# Substitutions in a minibinder against a diguanylate cyclase

The target is a diguanylate cyclase from Bacteroidota, possibly a single domain of it. All structures and binding outcomes here are computed, and none has been tested experimentally.

Target sequence: MKSEQYKEALGQIETLIEEETDLIAGLSNIAAILHNSFKFWWTGFYLVKSENERDVLVVGPFQGPVACNRIQNGKGICGTAWKTKGTIIVDNVHEVENHIACSEESKSEIVVPLISDNVVVGVLDVDSERFSCFNEVDQQYLEQISQLITKKLWS

Starting design: QSESELDELKRILEEALREAAAQGDDSAVIIIRALLKAADDDDESEEDLRDMVYIVIATYKRRRRRRQ

The two are predicted to dock like this:
């Protein structure tokens, strides 16, 4: 069932960005498609930006409640995905020591790095108000979506 | 003081790496190796490393339970 939902969303995303070249337009609608398809609590992107000659994740297009504006490399779940270049799934965010809660109602989270030419250019961050919302099915499809994003919008 | 915590974190990562490699979990191997490299980096604070290690280990233990 969830994989069928992802297949449908992936098809919508493929159609959406086939002819789209603008990063903000593409990411905004991808966040909306994912958010509305699964009723996630928060769905969005953080993008790597250079500020004062240091890289930082800055919130990009998203759906859901207000979030942190900036996340440092290696900080929290998003910063860990950035540092390690790997997808991170957390079944219970309250079990993460020194968790910096940008969203106090988030209970589980998946973060997928957006990788272009072996460089992390951002992350796709999805939060749920339920524990243990994400598993390998989410990872599989969100990683496919992330690869499509970087292939089409980071060229 | 911080030396014993760093040594413990590296031991945890090295054991997880061995287990991930034995299970053929290539994604976990990549992530754990990145943290081992970060553990040798003087610029990485021990608090940040500890937090990342526990996030990654929790993720890896979850995957082990579900691969069966």
């Amino acid at each position: 069932m969830k994989s069928e939902q992802y297949k449908e969303a992936l098809g919508q995303i493929e159609t959406l960005i086939e002819e789209e070249t603008d990063l903000i337009a593409g990411l905004s609608n991808i966040a909306a498609i994912l958010h509305n398809s699964f009723k996630f609590w928060w769905t969005g992107f953080y993008l790597v930006k250079s500020e004062n000659e240091r890289d930082v994740l800055v919130v990009g297009p998203f759906q859901g409640p207000v979030a942190c504006n900036r996340i440092q490399n290696g900080k929290g779940i998003c910063g860990t995905a950035w540092k390690t270049k790997g997808t991170i799934i957390v079944d219970n965010v309250h079990e993460v020591e020194n968790h910096i809660a940008c969203s106090e109602e988030s209970k589980s989270e998946i973060v997928v790095p957006l990788i272009s030419d072996n460089v992390v250019v951002g992350v796709l961050d999805v939060d749920s108000e339920r524990f243990s919302c994400f598993n390998e099915v989410d990872q599989q499809y969100l990683e496919q979506i992330s690869q499509l994003i970087t292939k089409k919008l980071w060229s | 003081q911080s030396e014993s915590e760093l040594d413990e974190l590296k031991r945890i990562l090295e054991e997880a790496l061995r287990e991930a490699a034995a299970q053929g979990d290539d994604s976990a191997v990549i992530i754990i190796r990145a943290l081992l490299k970060a553990a040798d980096d003087d610029d990485e604070s021990e608090e940040d490393l500890r937090d990342m290690v526990y996030i990654v280990i929790a993720t890896y233990k979850r995957r082990r339970r579900r691969r069966q």

Substitutions are always in the 68-residue binder, and every residue numbered above 68 belongs to the target. Each design is built from and compared with the reference, the best design so far.

The starting binder docks through helices 2 and 3. On helix 2, I31, A34 and L35 lie against target T84. On helix 3, M52 and I55 cover the region around target T80, while T59 hydrogen-bonds to the backbone of I89. Binder E44, D48 and R62 form salt bridges with target K83, K75 and E136, respectively.

## 1. Positions 34 and 56

The substitutions are A to L at position 34 and V to T at position 56. A34 rests against target T84, while V56 grazes T80 and I88.

Computed binding goes down sharply, and no reliable bound structure emerges. Leucine may be too large beside T84, though the polar threonine could also contribute.

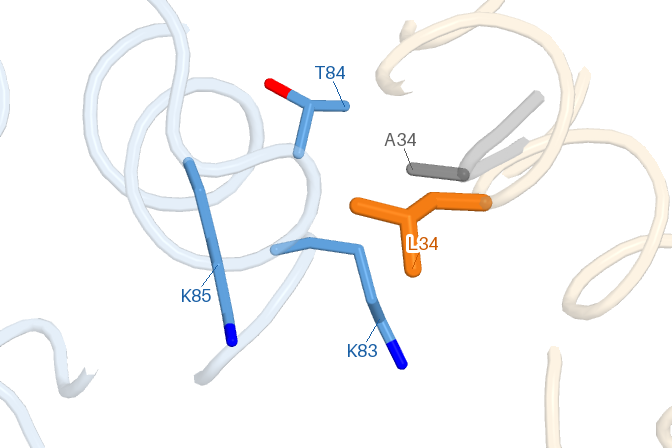
A to L at position 34 (old side chain gray, new orange), with target K83, T84 and K85 in blue. Dashes in these pictures mark polar contacts in a single prediction; the description keeps to bonds found in a majority of the models.

## 2. Positions 30, 44 and 55

This design changes I to L at position 30, E to P at 44 and I to V at 55. I30 brushes target T84, loop residue E44 pairs with K83, and I55 nestles among G76, I77, T80 and V96.

It is predicted to bind worse. V55 keeps only T80 and V96, and neither L30 nor P44 holds a contact. These losses probably outweigh new contacts elsewhere with K83 and I88.

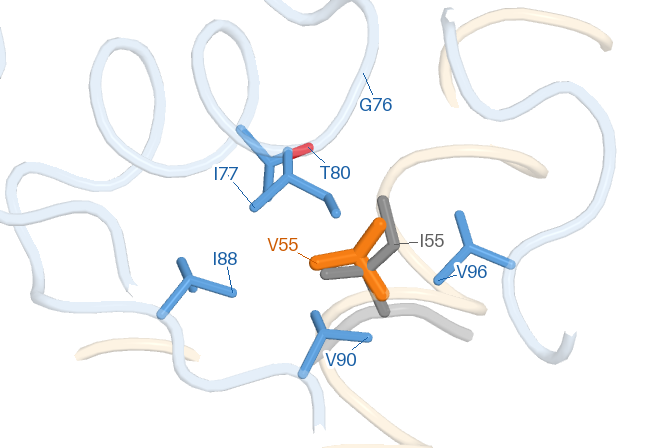
I to V at position 55, among target I77, T80, I88 and V96.

## 3. Positions 30 and 31

Helix 2 takes I to S at position 30 and I to Y at 31. I30 skims target T84, and I31 lies on T84 and G86.

The pair is expected to hurt. Y31 retains its partners and hydrogen-bonds to the T87 backbone, but S30 makes no lasting contact, T59 loses its bond to I89, and D48 stops packing against K75. The larger ring may shift the binder.

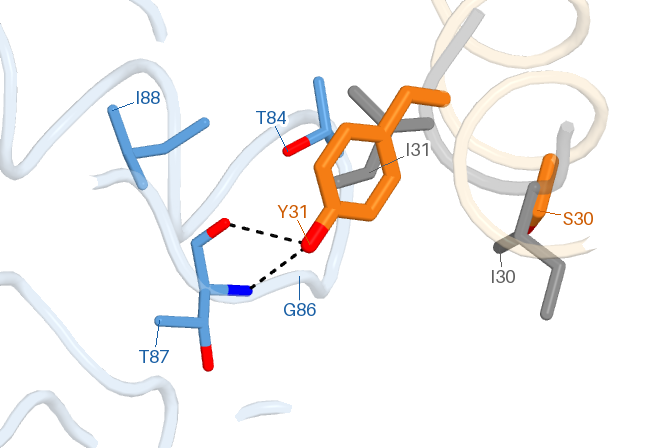
I to Y at position 31 and I to S at 30, near target T84, G86 and T87.

## 4. Positions 47, 51 and 55

Helix 3 receives E to R at position 47, D to I at 51 and I to P at 55. E47 has no stable partner, D51 hydrogen-bonds to target N98, and I55 occupies the I77 patch.

The design is predicted to bind far worse and cannot be placed with confidence. Proline, lacking a backbone NH, likely disrupts the helix.

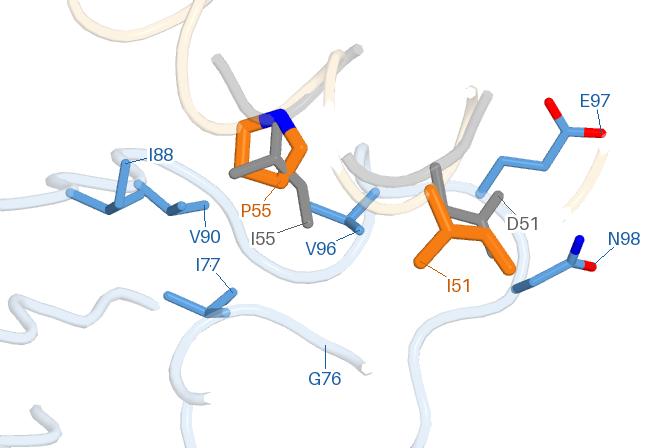
I to P at position 55 and D to I at 51, overlaid on the reference pose near target I77, V96 and N98.

## 5. Positions 51 and 62

The changes are D to Q at position 51 and R to H at 62, both in helix 3. D51 bonds to target N98, while R62 contacts I89 and D91 and pairs with E136.

Computed binding goes up, making this the reference. Q51 reaches V96 and the backbones of G76, E97 and N98. H62 gives up the salt bridge but touches N135 and hydrogen-bonds to D91 and the F134 backbone. Either set of new bonds could explain the gain.

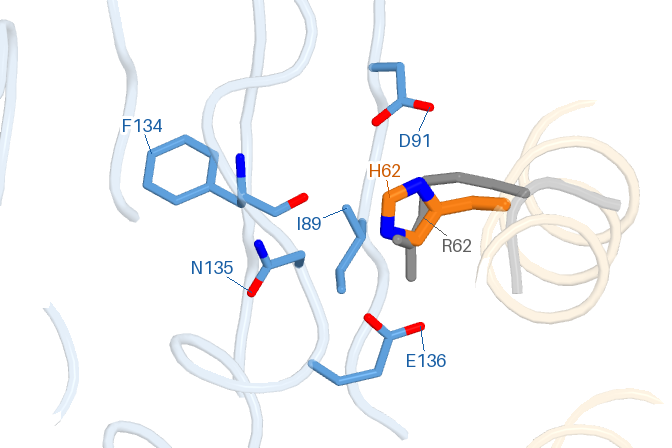
R to H at position 62, near target I89, D91, F134 and N135.

## 6. Positions 48 and 55

D to I at position 48 accompanies I to P at 55. D48 pairs with target K75, and I55 sits against I77 and T80.

The combination is predicted to be strongly deleterious, with no dependable pose. A proline-distorted helix is again plausible, compounded by removal of the charge facing K75.

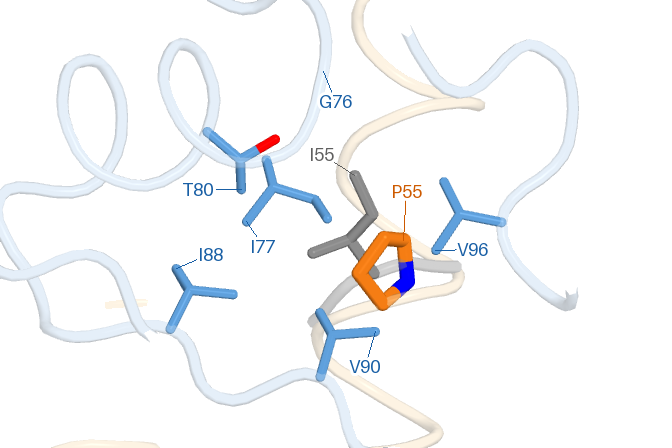
I to P at position 55, overlaid on the reference pose near target I77, T80 and V96.

## 7. Positions 6, 54 and 66

This design carries L to V at position 6, Y to K at 54 and R to A at 66. L6, in helix 1, and Y54 lack steady partners; R66, near the end of helix 3, leans on target E136.

It is predicted to bind much more tightly and becomes the reference. K54 only grazes V96, as A66 does E136. Elsewhere, S27 gains a hydrogen bond to Q139, D48 and T59 gain packing, and Q51 loses G76 and V96. The binder may settle differently, but the substituted residues' own contacts do not explain the gain.

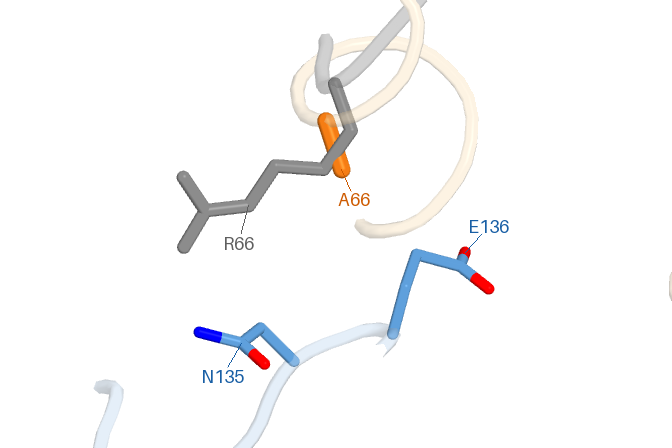
R to A at position 66, beside target N135 and E136.

## 8. Positions 44 and 55

The substitutions are E to R at position 44 and I to L at 55. E44 pairs with target K83, and I55 now reaches I88 alongside its earlier partners.

Computed binding falls steeply. The salt bridge disappears, and L55 loses G76 and V96. Arginine is probably unwelcome near K83, and leucine's different branching may fit poorly.

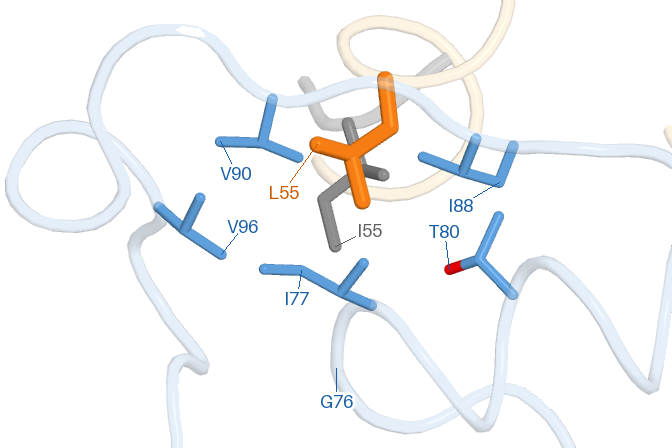
I to L at position 55, among target G76, I77, T80 and V96.

## 9. Positions 51 and 62

Q to H at position 51 joins H to Y at 62. Q51 lightly touches target E97 and N98, while H62 engages I89, D91, F134 and N135.

The design is predicted to bind much more weakly. H51 bonds to the V96 backbone, but Y62 keeps only packing against D91. Tyrosine seems too long to reproduce histidine's hydrogen bonds.

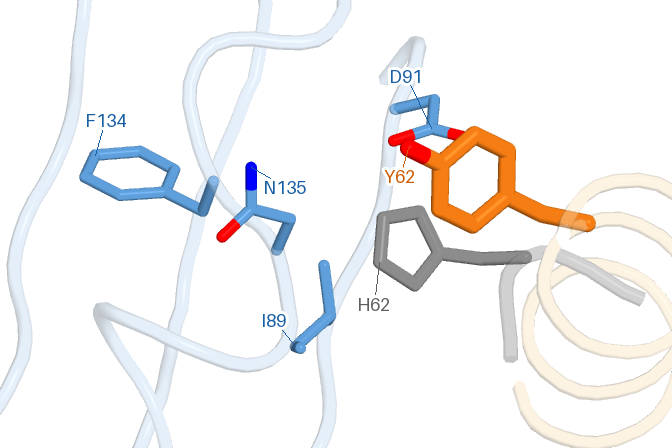
H to Y at position 62, near target I89, D91, F134 and N135.

## 10. Positions 31 and 62

Here the changes are I to R at position 31 and H to E at 62. I31 covers target T84, G86 and I88, and H62 bonds to D91 and F134.

They are expected to hurt considerably. R31 trades I88 for a bond to the T87 backbone. E62 loses histidine's contacts and puts a negative charge beside D91, which probably repels it.

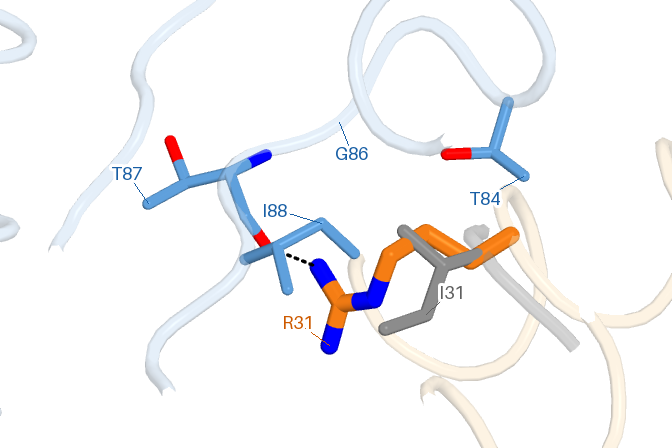
I to R at position 31, near target T84, G86, T87 and I88.

## 11. Positions 47, 55 and 58

Helix 3 takes E to M at position 47, I to W at 55 and A to M at 58. E47 has no regular partner, I55 fills the I77 patch, and A58 skims target I89 and V96.

Predicted binding is far worse. W55 adds V90 and M47 meets N98, yet S27, I31 and H62 each lose contact with a partner. Extra bulk at the centre may pry the edges apart.

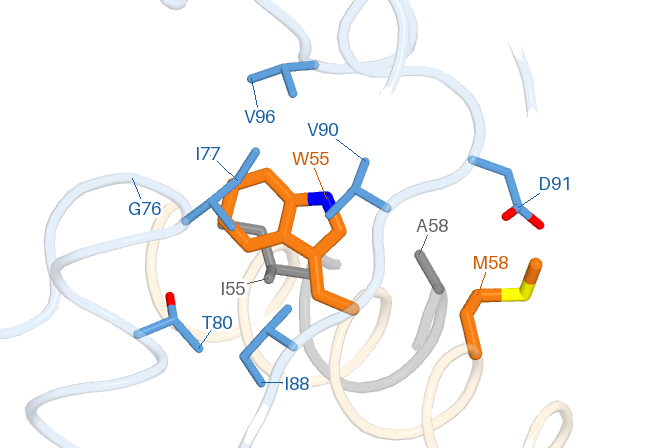
I to W at position 55 and A to M at 58, near target I77, V90, D91 and V96.

## 12. Positions 38, 51 and 62

This design combines A to V at position 38, Q to R at 51 and H to R at 62. A38 makes no consistent contact, Q51 brushes target E97 and N98, and H62 bonds to D91 and F134.

Computed binding drops markedly. V38 reaches K83, R51 finds no partner, and R62 exchanges histidine's hydrogen bonds for the E136 salt bridge. Together with design 5, this suggests histidine suits the site better, although position 51 changes both times.

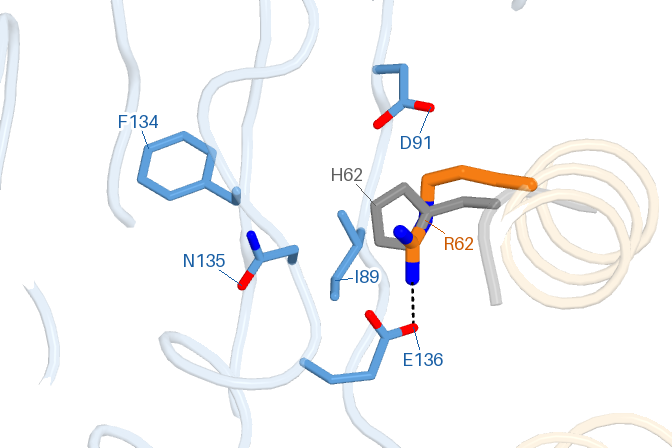
H to R at position 62, near target D91, F134 and E136.

## 13. Positions 34 and 44

The substitutions are A to G at position 34 and E to D at 44. A34 rests on target T84, and E44 pairs with K83.

This design is predicted to bind better and becomes the reference. D44 keeps the salt bridge, D42 forms another to K83, and A38 packs against the same lysine. G34 makes only glancing contact. The smaller residues may let helix 2 and its loop close around K83.

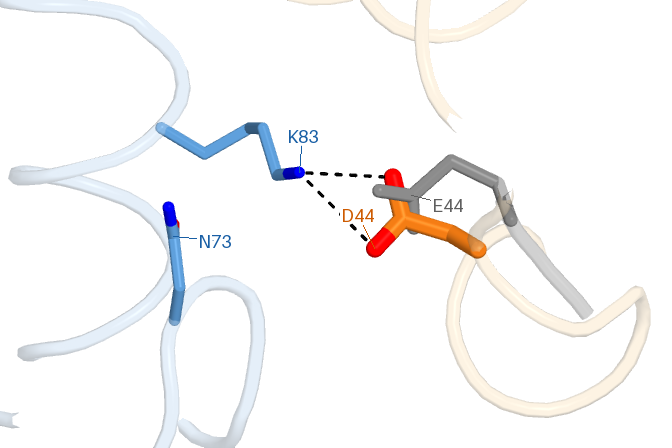
E to D at position 44, beside target N73 and K83.

## 14. Positions 52 and 55

M to S at position 52 comes with I to F at 55. M52 spans target G74, T80 and K83, next to the patch held by I55.

The pair is predicted to be highly deleterious. S52 hydrogen-bonds to T80 and the G74 backbone, and F55 adds V90, but I31 loses I88 and H62 loses I89. As with tryptophan, the ring may displace other contacts, while serine offers less packing than methionine.

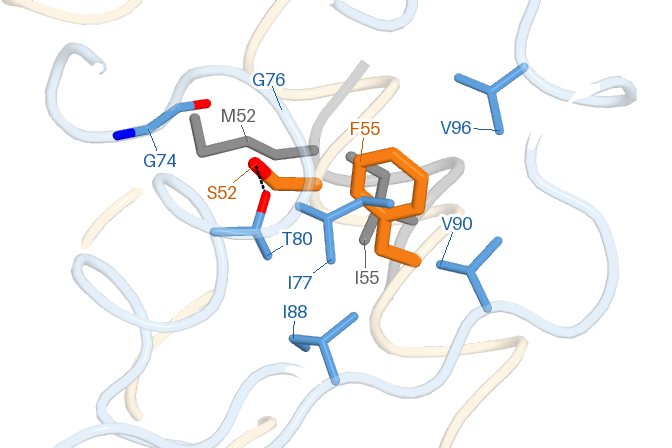
I to F at position 55 and M to S at 52, near target G74, T80 and V90.

## 15. Positions 31 and 48

This design makes I to K at position 31 and D to S at 48. I31 covers target T84, G86 and I88, and D48 pairs with K75.

Computed binding goes far down, leaving the docking uncertain. A charge at a packing position and the removal of a salt bridge are both plausible causes.

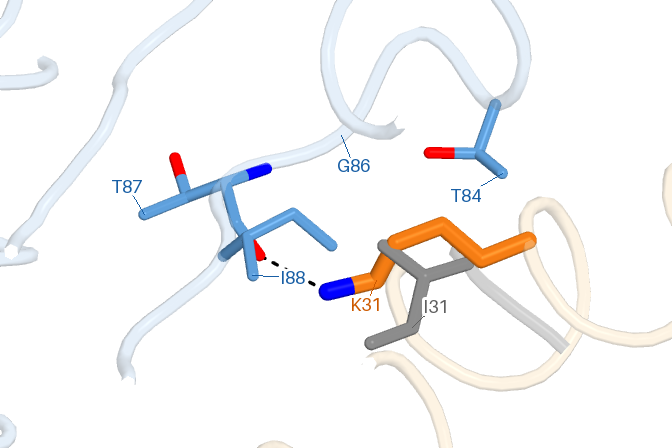
I to K at position 31, near target T84, G86 and I88.

## 16. Positions 30, 41 and 63

The changes are I to T at position 30, D to A at 41 and R to H at 63. I30 grazes target T84, K85 and G86, and D41 has no stable partner. On helix 3, R63 pairs with E136 and bonds to Q139.

The set is predicted to be neutral, so the reference stays. T30 keeps the light contacts, and D42 loses its bridge to K83. H63 hydrogen-bonds to E136, perhaps compensating for arginine's lost interactions.

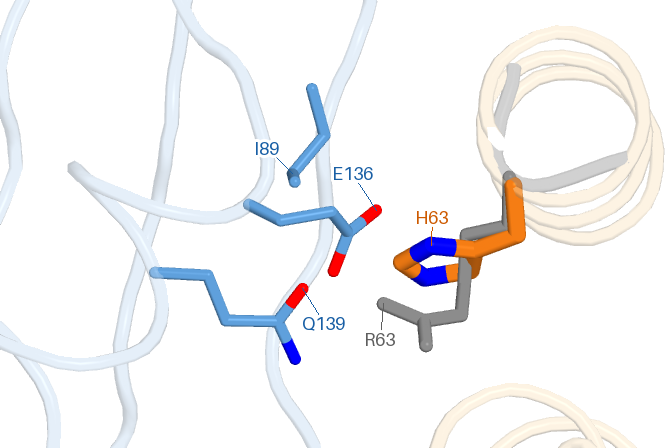
R to H at position 63, near target I89, E136 and Q139.

## 17. Positions 15 and 63

E to G at position 15 accompanies R to H at 63. E15, in helix 1, has no steady contact, while R63 engages target E136 and Q139.

Computed binding is essentially unchanged, and the reference is kept. H63 again bonds to E136, suggesting that a salt bridge is optional here.

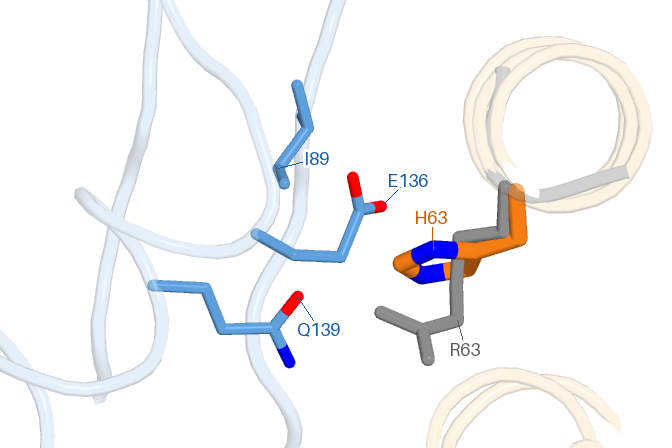
R to H at position 63, with target I89, E136 and Q139.

## The final design and what the target wants

Design 13 is the best overall and is predicted to bind far better than the start, with a confidently modelled interface. It carries Q51 and H62 from design 5, V6, K54 and A66 from design 7, and its own G34 and D44.

Final sequence: QSESEVDELKRILEEALREAAAQGDDSAVIIIRGLLKAADDDDDSEEDLRQMVKIVIATYKHRRRARQ

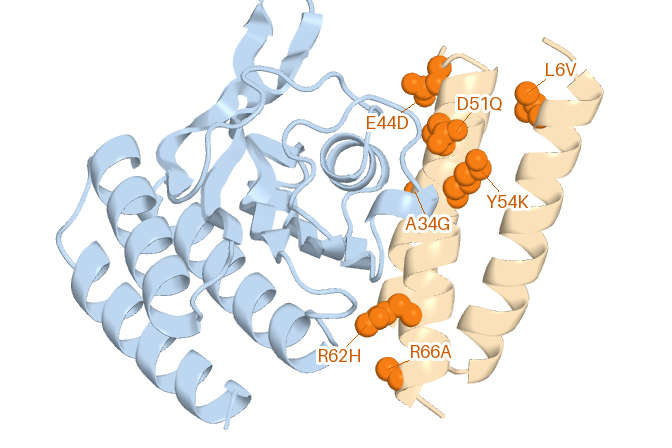
The final complex, target pale blue and binder pale orange, with side chains that differ from the start as orange spheres.

Because substitutions always come in groups, preferences at single positions are inferences. At the centre, the predictions favor medium-sized hydrophobic side chains: I55 against target I77, T80, I88 and V96, M52 beside it, and I31 over T84, G86 and I88. A small residue appears to suit position 34.

Around this core, they favor acidic D42 and D44 facing target K83, and D48 facing K75. At the other end, they favor histidine at 62 beside D91, T59 bonded to the I89 backbone, and hydrogen-bond donors at 27 and 63 for Q139 and E136. Binder R65 adds a salt bridge to D91.

The predictions argue against proline in helix 3, smaller, differently branched or aromatic residues at 55, charged or aromatic residues at 31, and an acid or tyrosine at 62. New local contacts are not expected to help when they cost established ones across the interface.